Substitutions in a minibinder against a Brevundimonas YbjN domain-containing protein

The starting design is an 89-residue helical minibinder that lays its N-terminal loop along a strand of its target, a YbjN domain-containing protein from Brevundimonas. All structures and changes in binding described here are computed, and none has been checked by experiment.

Target sequence: MRRLLTAAAFTAALAISSPGLAQTPAPAAPVAQGAHPGLPIADMVTWLNAKGAQVSPLQRSGDQAYVTVQDAGLTWVLFFYSCRADVCGDIQFSAFFSNPEITIEKINDWNRDQRFLKAFFGTETTGEKVATVQSDAVLFPQLGVDQLGDYAQLWTSLLAQFGTHIGYFTAEGEAAPSAQPPAAQ

Starting binder sequence: RPPRMISIRAFQLMLFRQTLGAMEAFFPEFSDEERRAAQAQARELKALFDEIAAIVDDPGRAEEVDRKLAEARRLLGRLAADVERILAR

Predicted structure:
Amino acid sequence: MRRLLTAAAFTAALAISSPGLAQTPAPAAPVAQGAHPGLPIADMVTWLNAKGAQVSPLQRSGDQAYVTVQDAGLTWVLFFYSCRADVCGDIQFSAFFSNPEITIEKINDWNRDQRFLKAFFGTETTGEKVATVQSDAVLFPQLGVDQLGDYAQLWTSLLAQFGTHIGYFTAEGEAAPSAQPPAAQ
Amino acid sequence: RPPRMISIRAFQLMLFRQTLGAMEAFFPEFSDEERRAAQAQARELKALFDEIAAIVDDPGRAEEVDRKLAEARRLLGRLAADVERILAR
Repeated sequence: MRRLLTAAAFTAALAISSPGLAQTPAPAAPVAQGAHPGLPIADMVTWLNAKGAQVSPLQRSGDQAYVTVQDAGLTWVLFFYSCRADVCGDIQFSAFFSNPEITIEKINDWNRDQRFLKAFFGTETTGEKVATVQSDAVLFPQLGVDQLGDYAQLWTSLLAQFGTHIGYFTAEGEAAPSAQPPAAQ
Repeated sequence: RPPRMISIRAFQLMLFRQTLGAMEAFFPEFSDEERRAAQAQARELKALFDEIAAIVDDPGRAEEVDRKLAEARRLLGRLAADVERILAR
């Protein structure tokens, strides 16, 4: 009994181990239509660049499509989901922190007390404490790229507050004296 | 270790190490032949993980890192299939 349940878990765990795979599309056939519900990746990247963010080239890894974004001293990832010919129906903002002072209690306090951004606590094999923080948004093609304004503003504002919460920023909003900058992409 | 942000590539490597560790917890349950084969594959993966870790945040080697991560995912998938087959017996 234990072996049969465990055997299925490893293949599923490997599929889930990639960031963002929790958004697996339903098995229904794709809807055929003249206009795909969503926004083109290129238009979203152009919009981010126009707002002054530094955006990496588009990356593809397995089924994932994403860019890395540097803005306001933070590095985060924009994942593109529900895509057909690079027109995507939803997106996920994601960022990753390590700090020995992260605790499951601090992460749960954030999730209880804050809206929009939710976080996951984890421990590396080295024992280092890791937080993953995420926010998802559904895209409506009739609203165009301007709908990204509110999503990105909420994300960047709350991500900075999260950085303070888990000790990446001081209470004054400055990087902690020993904080390391994000790794180059 | 000081507070830091983790790159997506470094985070993917962390997830790969955790997946391998979870599989290794079952190796003592294998036959001697099965365990030796699985341990050999795990050593190959660990060597590849170490190669990736050494360059993961080098901006001049991002394409090499991505190629190696894709290979690591493929090798992990192969080992996972073997482990699942063994445990399903």

Binder Arg4 and Ile6 form backbone hydrogen bonds with target Ser98 and Phe96, respectively. Binder Met5 lies between them, and Ile8, Phe11 and Met14 of the binder's first helix rest on the target's strands. Farther along, the binder's first and third helices meet a target helix bearing Phe10 and Leu14. Each mutant is compared with the baseline, the best design up to that point.

Q: Binder Met5, in the N-terminal loop, nestles against target Leu74, Thr75, Phe97, Tyr168 and Pro182. What does p.Met5Phe do?

A: The mutant is a far poorer predicted binder, and methionine stays. No reliable bound structure emerges, but a rigid ring may not fit a site that flexible methionine can follow.

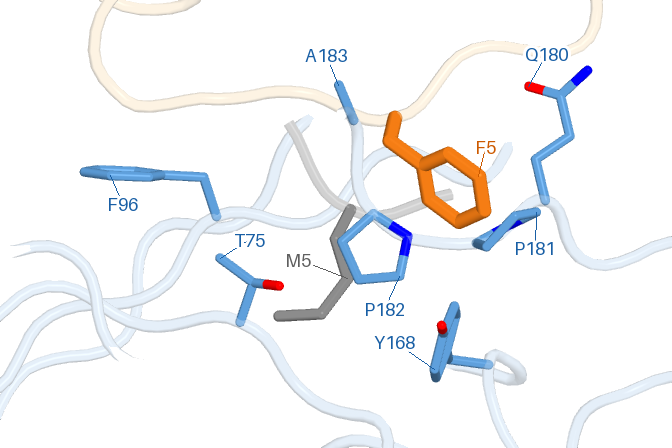
The p.Met5Phe mutant laid onto the baseline pose, with the old side chain gray, the new one orange and target residues, including Thr75, Tyr168 and Pro182, blue. Throughout, dashed lines are the polar contacts of just the one model drawn; the text counts only contacts that most of the models share.

Q: Binder Leu87, in the third helix, leans on target Arg3. How does p.Leu87Trp fare?

A: It ranks lower and is set aside. Its placement on the target is uncertain; the indole may be too bulky for this edge of the interface.

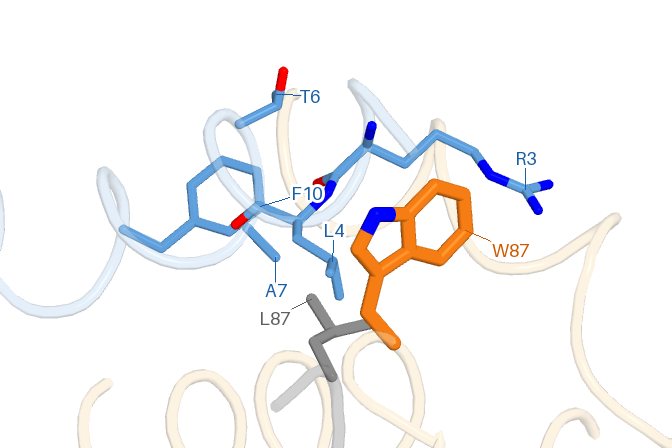
The p.Leu87Trp substitution with target Arg3, Ala7 and Phe10.

Q: Binder Gln12, in the first helix, only grazes target Ser61 and Gln64. What follows from p.Gln12Ile?

A: The substitution is predicted to be neutral and is not kept. Isoleucine just brushes target Ser61 and Tyr66, while binder Pro3 gains contact with target Gly167 and loses a backbone hydrogen bond to Gln180. Neither side chain at position 12 seems to contribute much.

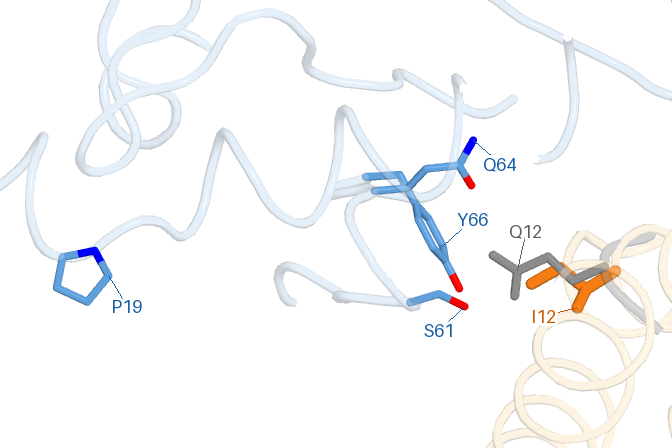
The p.Gln12Ile substitution with target Ser61, Gln64 and Tyr66.

Q: Binder Phe26, late in the first helix, lies against target Thr6 and Phe10. What is the effect of p.Phe26Leu?

A: This is a poorer predicted binder, so phenylalanine remains. The new contacts cannot be assigned with confidence, though leucine plausibly covers target Phe10 less well than an aromatic ring does.

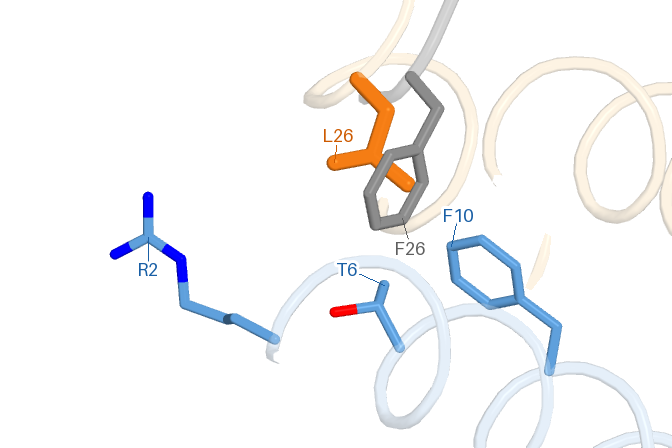
The p.Phe26Leu substitution with target Arg2, Thr6 and Phe10.

Q: Binder Ile8, early in the first helix, sits on target Tyr66, Val77, Phe79 and Phe96. Where does p.Ile8Val rank?

A: It ranks lower, and the baseline stands. There is no dependable model of this complex, but valine is one carbon smaller and probably leaves the hydrophobic patch underfilled.

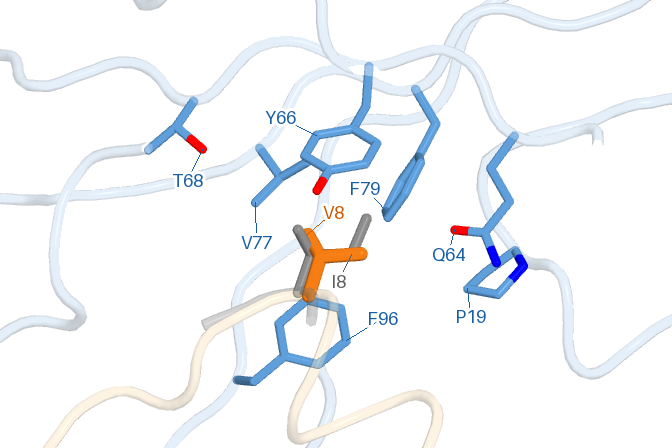
The p.Ile8Val substitution with target Tyr66, Val77, Phe79 and Phe96.

Q: Binder Arg4, in the loop, touches target Ser98, pairs with its backbone and forms a salt bridge with Glu128. What happens with p.Arg4Gln?

A: The change is predicted to be strongly deleterious and is dropped. No trustworthy pose results. Glutamine could still make backbone bonds, so the missing positive charge opposite target Glu128 is the likelier cause.

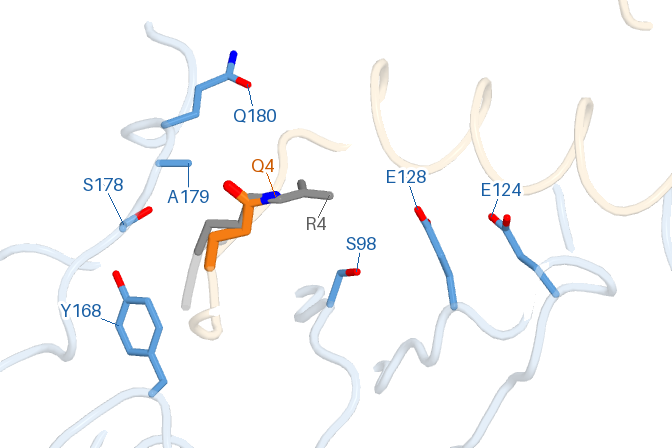
The p.Arg4Gln substitution with target Ser98 and Glu128.

Q: Binder Phe11, in the first helix, contacts target Phe96. How does p.Phe11Tyr compare?

A: The mutant is a better predicted binder and becomes the baseline. Tyrosine keeps the contact with target Phe96, reaches Val130 and hydrogen-bonds to Thr132, although binder Glu29 loses its salt bridge to target Arg2. The hydroxyl appears to add a polar anchor without sacrificing ring packing.

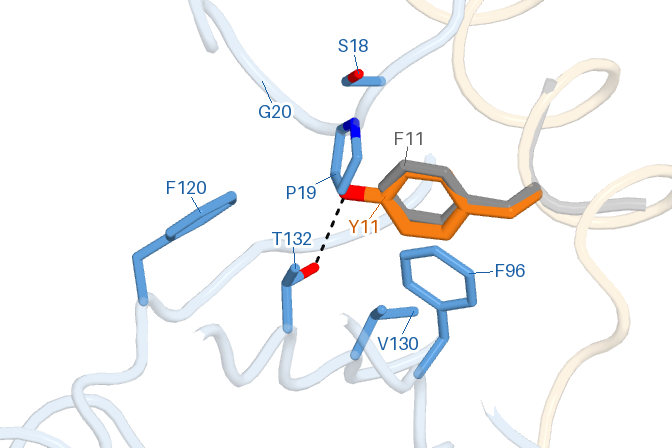
The p.Phe11Tyr substitution with target Phe96, Val130 and Thr132.

Q: In this baseline, binder Met5 contacts target Leu74, Thr75, Phe97 and Tyr168. What does p.Met5Val do?

A: It ranks far lower, and methionine is retained. The bound arrangement is unresolved. Since short, branched valine and bulky phenylalanine both fare badly, the site seems to need reach and flexibility as well as hydrophobicity.

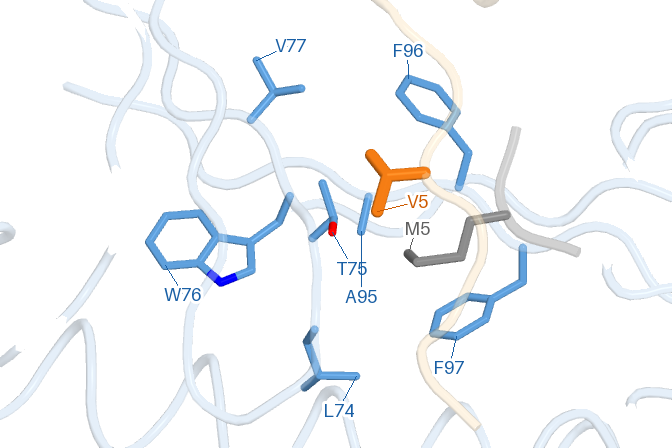
The p.Met5Val substitution with target Leu74, Thr75 and Phe97.

Q: Binder Pro3, in the loop, is tucked against target Asn99, Gly167, Tyr168 and Ala176. What comes of p.Pro3Gln?

A: A far poorer predicted binder results, and proline stays. The mutant cannot be placed reliably. Proline's ring may both fit these target loops and stiffen the binder's backbone in a way glutamine cannot.

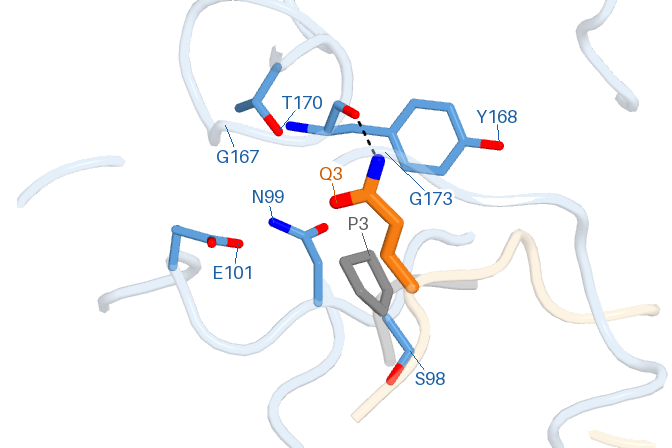
The p.Pro3Gln substitution with target Asn99, Gly167 and Tyr168.

Q: Binder Met14, in the first helix, rests on target Glu124 and Val130. How does p.Met14Asn fare?

A: It ranks about the same, leaving the baseline unchanged. Asparagine still touches target Glu124 but no longer Val130, which suggests that methionine gains little from that contact.

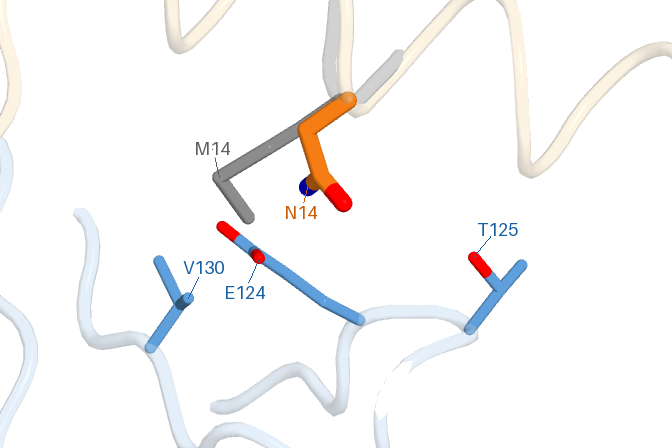
The p.Met14Asn substitution with target Glu124, Thr125 and Val130.

Q: Binder Tyr11 lies against target Phe96 and Val130 and hydrogen-bonds to Thr132. What is the effect of p.Tyr11Gln?

A: The substitution is predicted to be strongly deleterious, so tyrosine is kept. No credible complex is available to inspect. Glutamine can also form hydrogen bonds, so the loss of the aromatic ring, with its packing and reach, probably matters most.

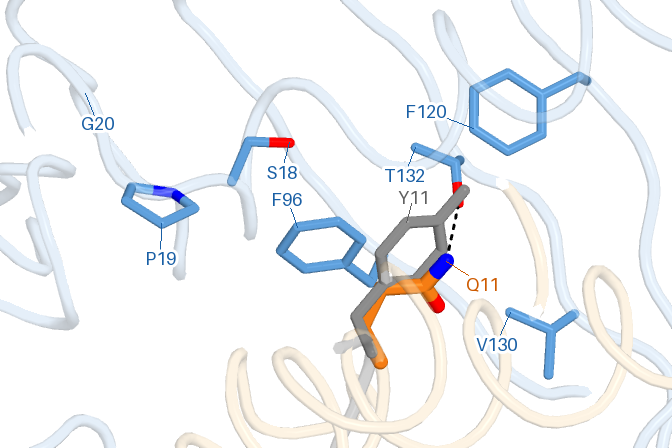
The p.Tyr11Gln substitution with target Phe96, Val130 and Thr132.

Q: Binder Gly77, in the third helix, scarcely reaches target Leu14. What follows from p.Gly77Ile?

A: The predicted effect is neutral, and glycine remains. Isoleucine settles against target Leu14, and binder Tyr11 adds packing with target Thr132. These extra contacts do not explain the unchanged ranking.

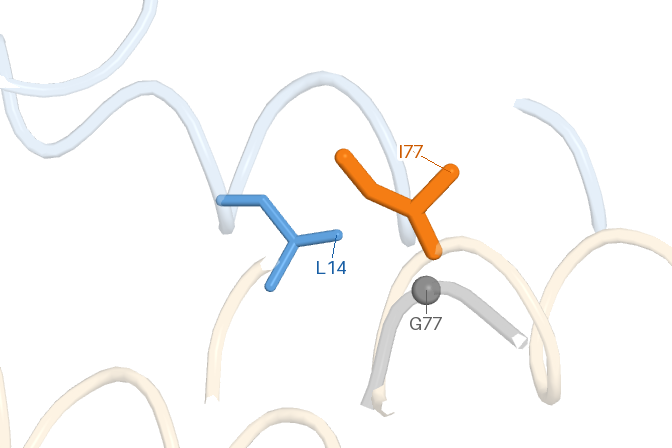
The p.Gly77Ile substitution with target Leu14.

Q: Binder Arg9, in the first helix, touches the target's terminal Gln185 and hydrogen-bonds to its backbone. Where does p.Arg9Val rank?

A: It ranks lower and is not carried forward. Valine makes no lasting target contact. Binder Ile6 loses contact with target Phe97 and Ser98, as does binder Ala22 with target Phe10, although binder Tyr11, Phe16 and Glu29 gain interactions with target Thr132, Ser17 and Arg2, respectively. Losing a long, charged side chain may matter, as may valine's weak preference for helices.

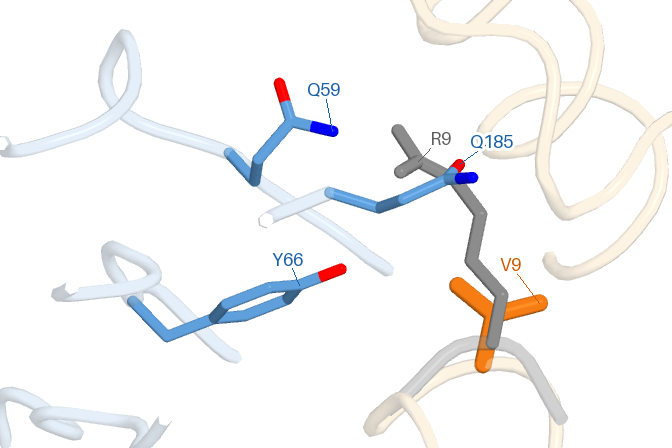
The p.Arg9Val substitution with target Gln59, Tyr66 and Gln185.

Q: Binder Pro3 still sits among target Asn99, Gly167, Tyr168 and Ala176. What happens with p.Pro3Leu?

A: The mutant is a poorer predicted binder, and the baseline holds. Of those partners, leucine keeps only target Asn99. Binder Leu3 and Met5 gain backbone hydrogen bonds to target Gln180, and binder Leu87 meets target Ala7, but these apparently cannot replace proline's compact fit and rigidity.

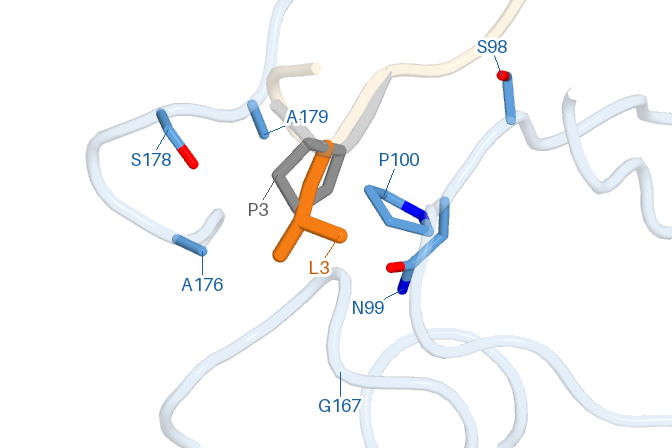
The p.Pro3Leu substitution with target Asn99, Gly167 and Ala176.

Q: Binder Met14 contacts target Glu124 and Val130. How does p.Met14Phe compare?

A: It ranks far higher and becomes the baseline, with Tyr11 retained. The ring keeps both contacts and extends over target Gly122 and Thr123. Binder Tyr11 and Arg17 gain packing with target Thr132 and Thr126, respectively, while binder Pro2 parts from target Ser178 and binder Ile6 from target Phe97 and Ser98. Lacking a side chain, target Gly122 probably exposes a flat surface that a ring covers better than methionine or asparagine can.

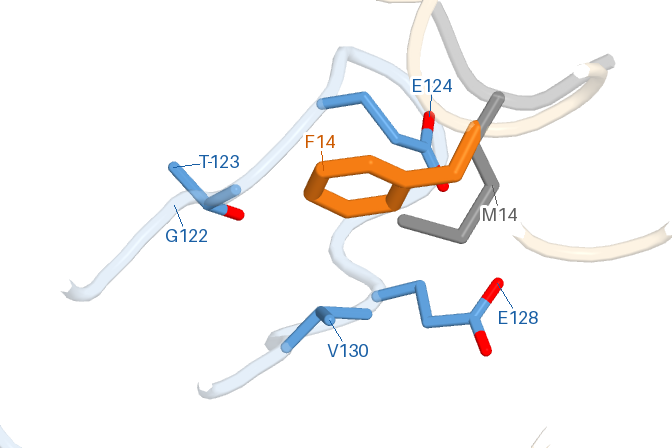
The p.Met14Phe substitution with target Gly122, Thr123, Glu124 and Val130.

Q: Binder Ile6, in the loop, now touches target Phe96 and Val130 and pairs with the Phe96 backbone. What does p.Ile6Leu do?

A: The substitution is predicted to be beneficial and joins Tyr11 and Phe14 in the baseline. Leucine preserves those interactions and adds target Ser98, against which binder Arg4 no longer packs. Moving the branch farther from the backbone may let the side chain lie more comfortably across the strands.

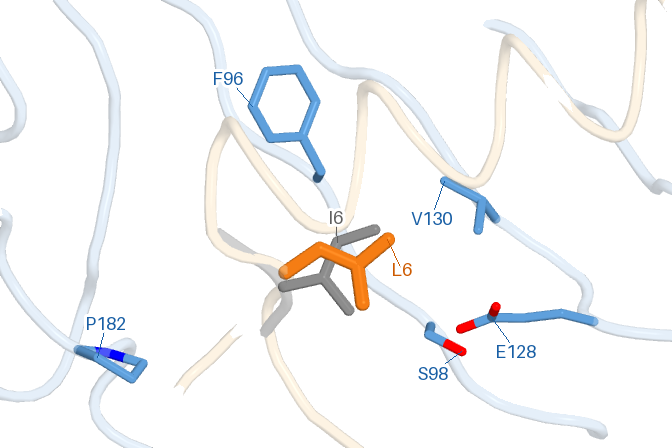
The p.Ile6Leu substitution with target Phe96, Ser98 and Val130.

Q: In this baseline, binder Arg9 makes only glancing contact with target Gln59. What comes of p.Arg9Lys?

A: The mutant ranks about level, and arginine stays. Lysine finds no persistent partner, though binder Gln12 gains contact with target Pro19, and binder Gln18 with target Thr123 and Glu124. Either long, positive side chain seems acceptable here, even with little direct contact.

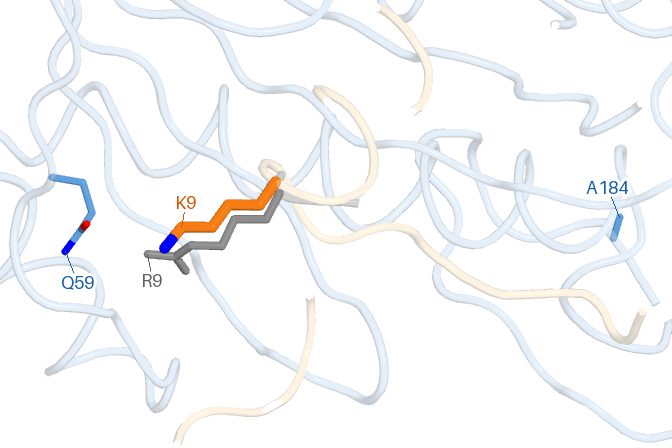
The p.Arg9Lys substitution with target Gln59 and Ala184.

The best design overall is p.Ile6Leu/p.Phe11Tyr/p.Met14Phe, a far better predicted binder than the start, with a confidently modelled interface.

Final binder sequence: RPPRMLSIRAYQLFLFRQTLGAMEAFFPEFSDEERRAAQAQARELKALFDEIAAIVDDPGRAEEVDRKLAEARRLLGRLAADVERILAR

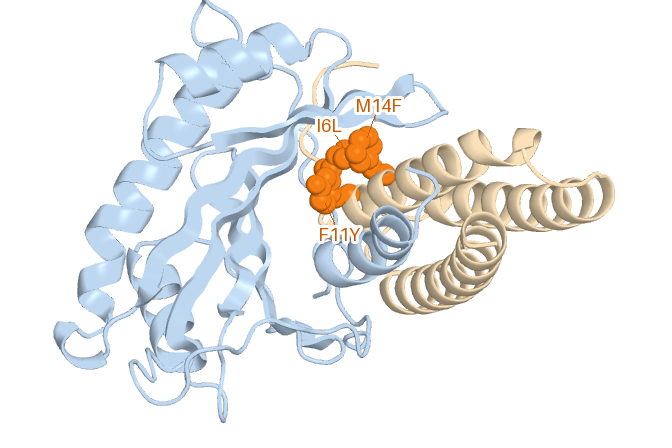
The whole final complex, with the target pale blue, the binder pale orange and the substituted binder side chains Leu6, Tyr11 and Phe14 as orange spheres.

The predictions favor a binder whose N-terminal loop and first helix fit closely against the target's strands. In the binder's loop, that means proline at 3, a positive arginine at 4 facing target Glu128, flexible methionine at 5 and leucine at 6, with backbone pairing to target Phe96 and Ser98. In the helix, it means isoleucine at 8 to fill the hydrophobic patch, tyrosine at 11 to combine ring packing with a hydrogen bond to target Thr132, and phenylalanine at 14 over target Gly122. Against the target's N-terminal region, binder Phe26 is preferred to leucine and binder Leu87 to tryptophan.

The predictions disfavor glutamine at binder positions 3, 4 and 11, leucine at 3, phenylalanine at 5, and valine at 5, 8 or 9. Isoleucine at 12 or 77 brings no expected gain, so added hydrophobic bulk seems to help only where its shape matches the target's surface.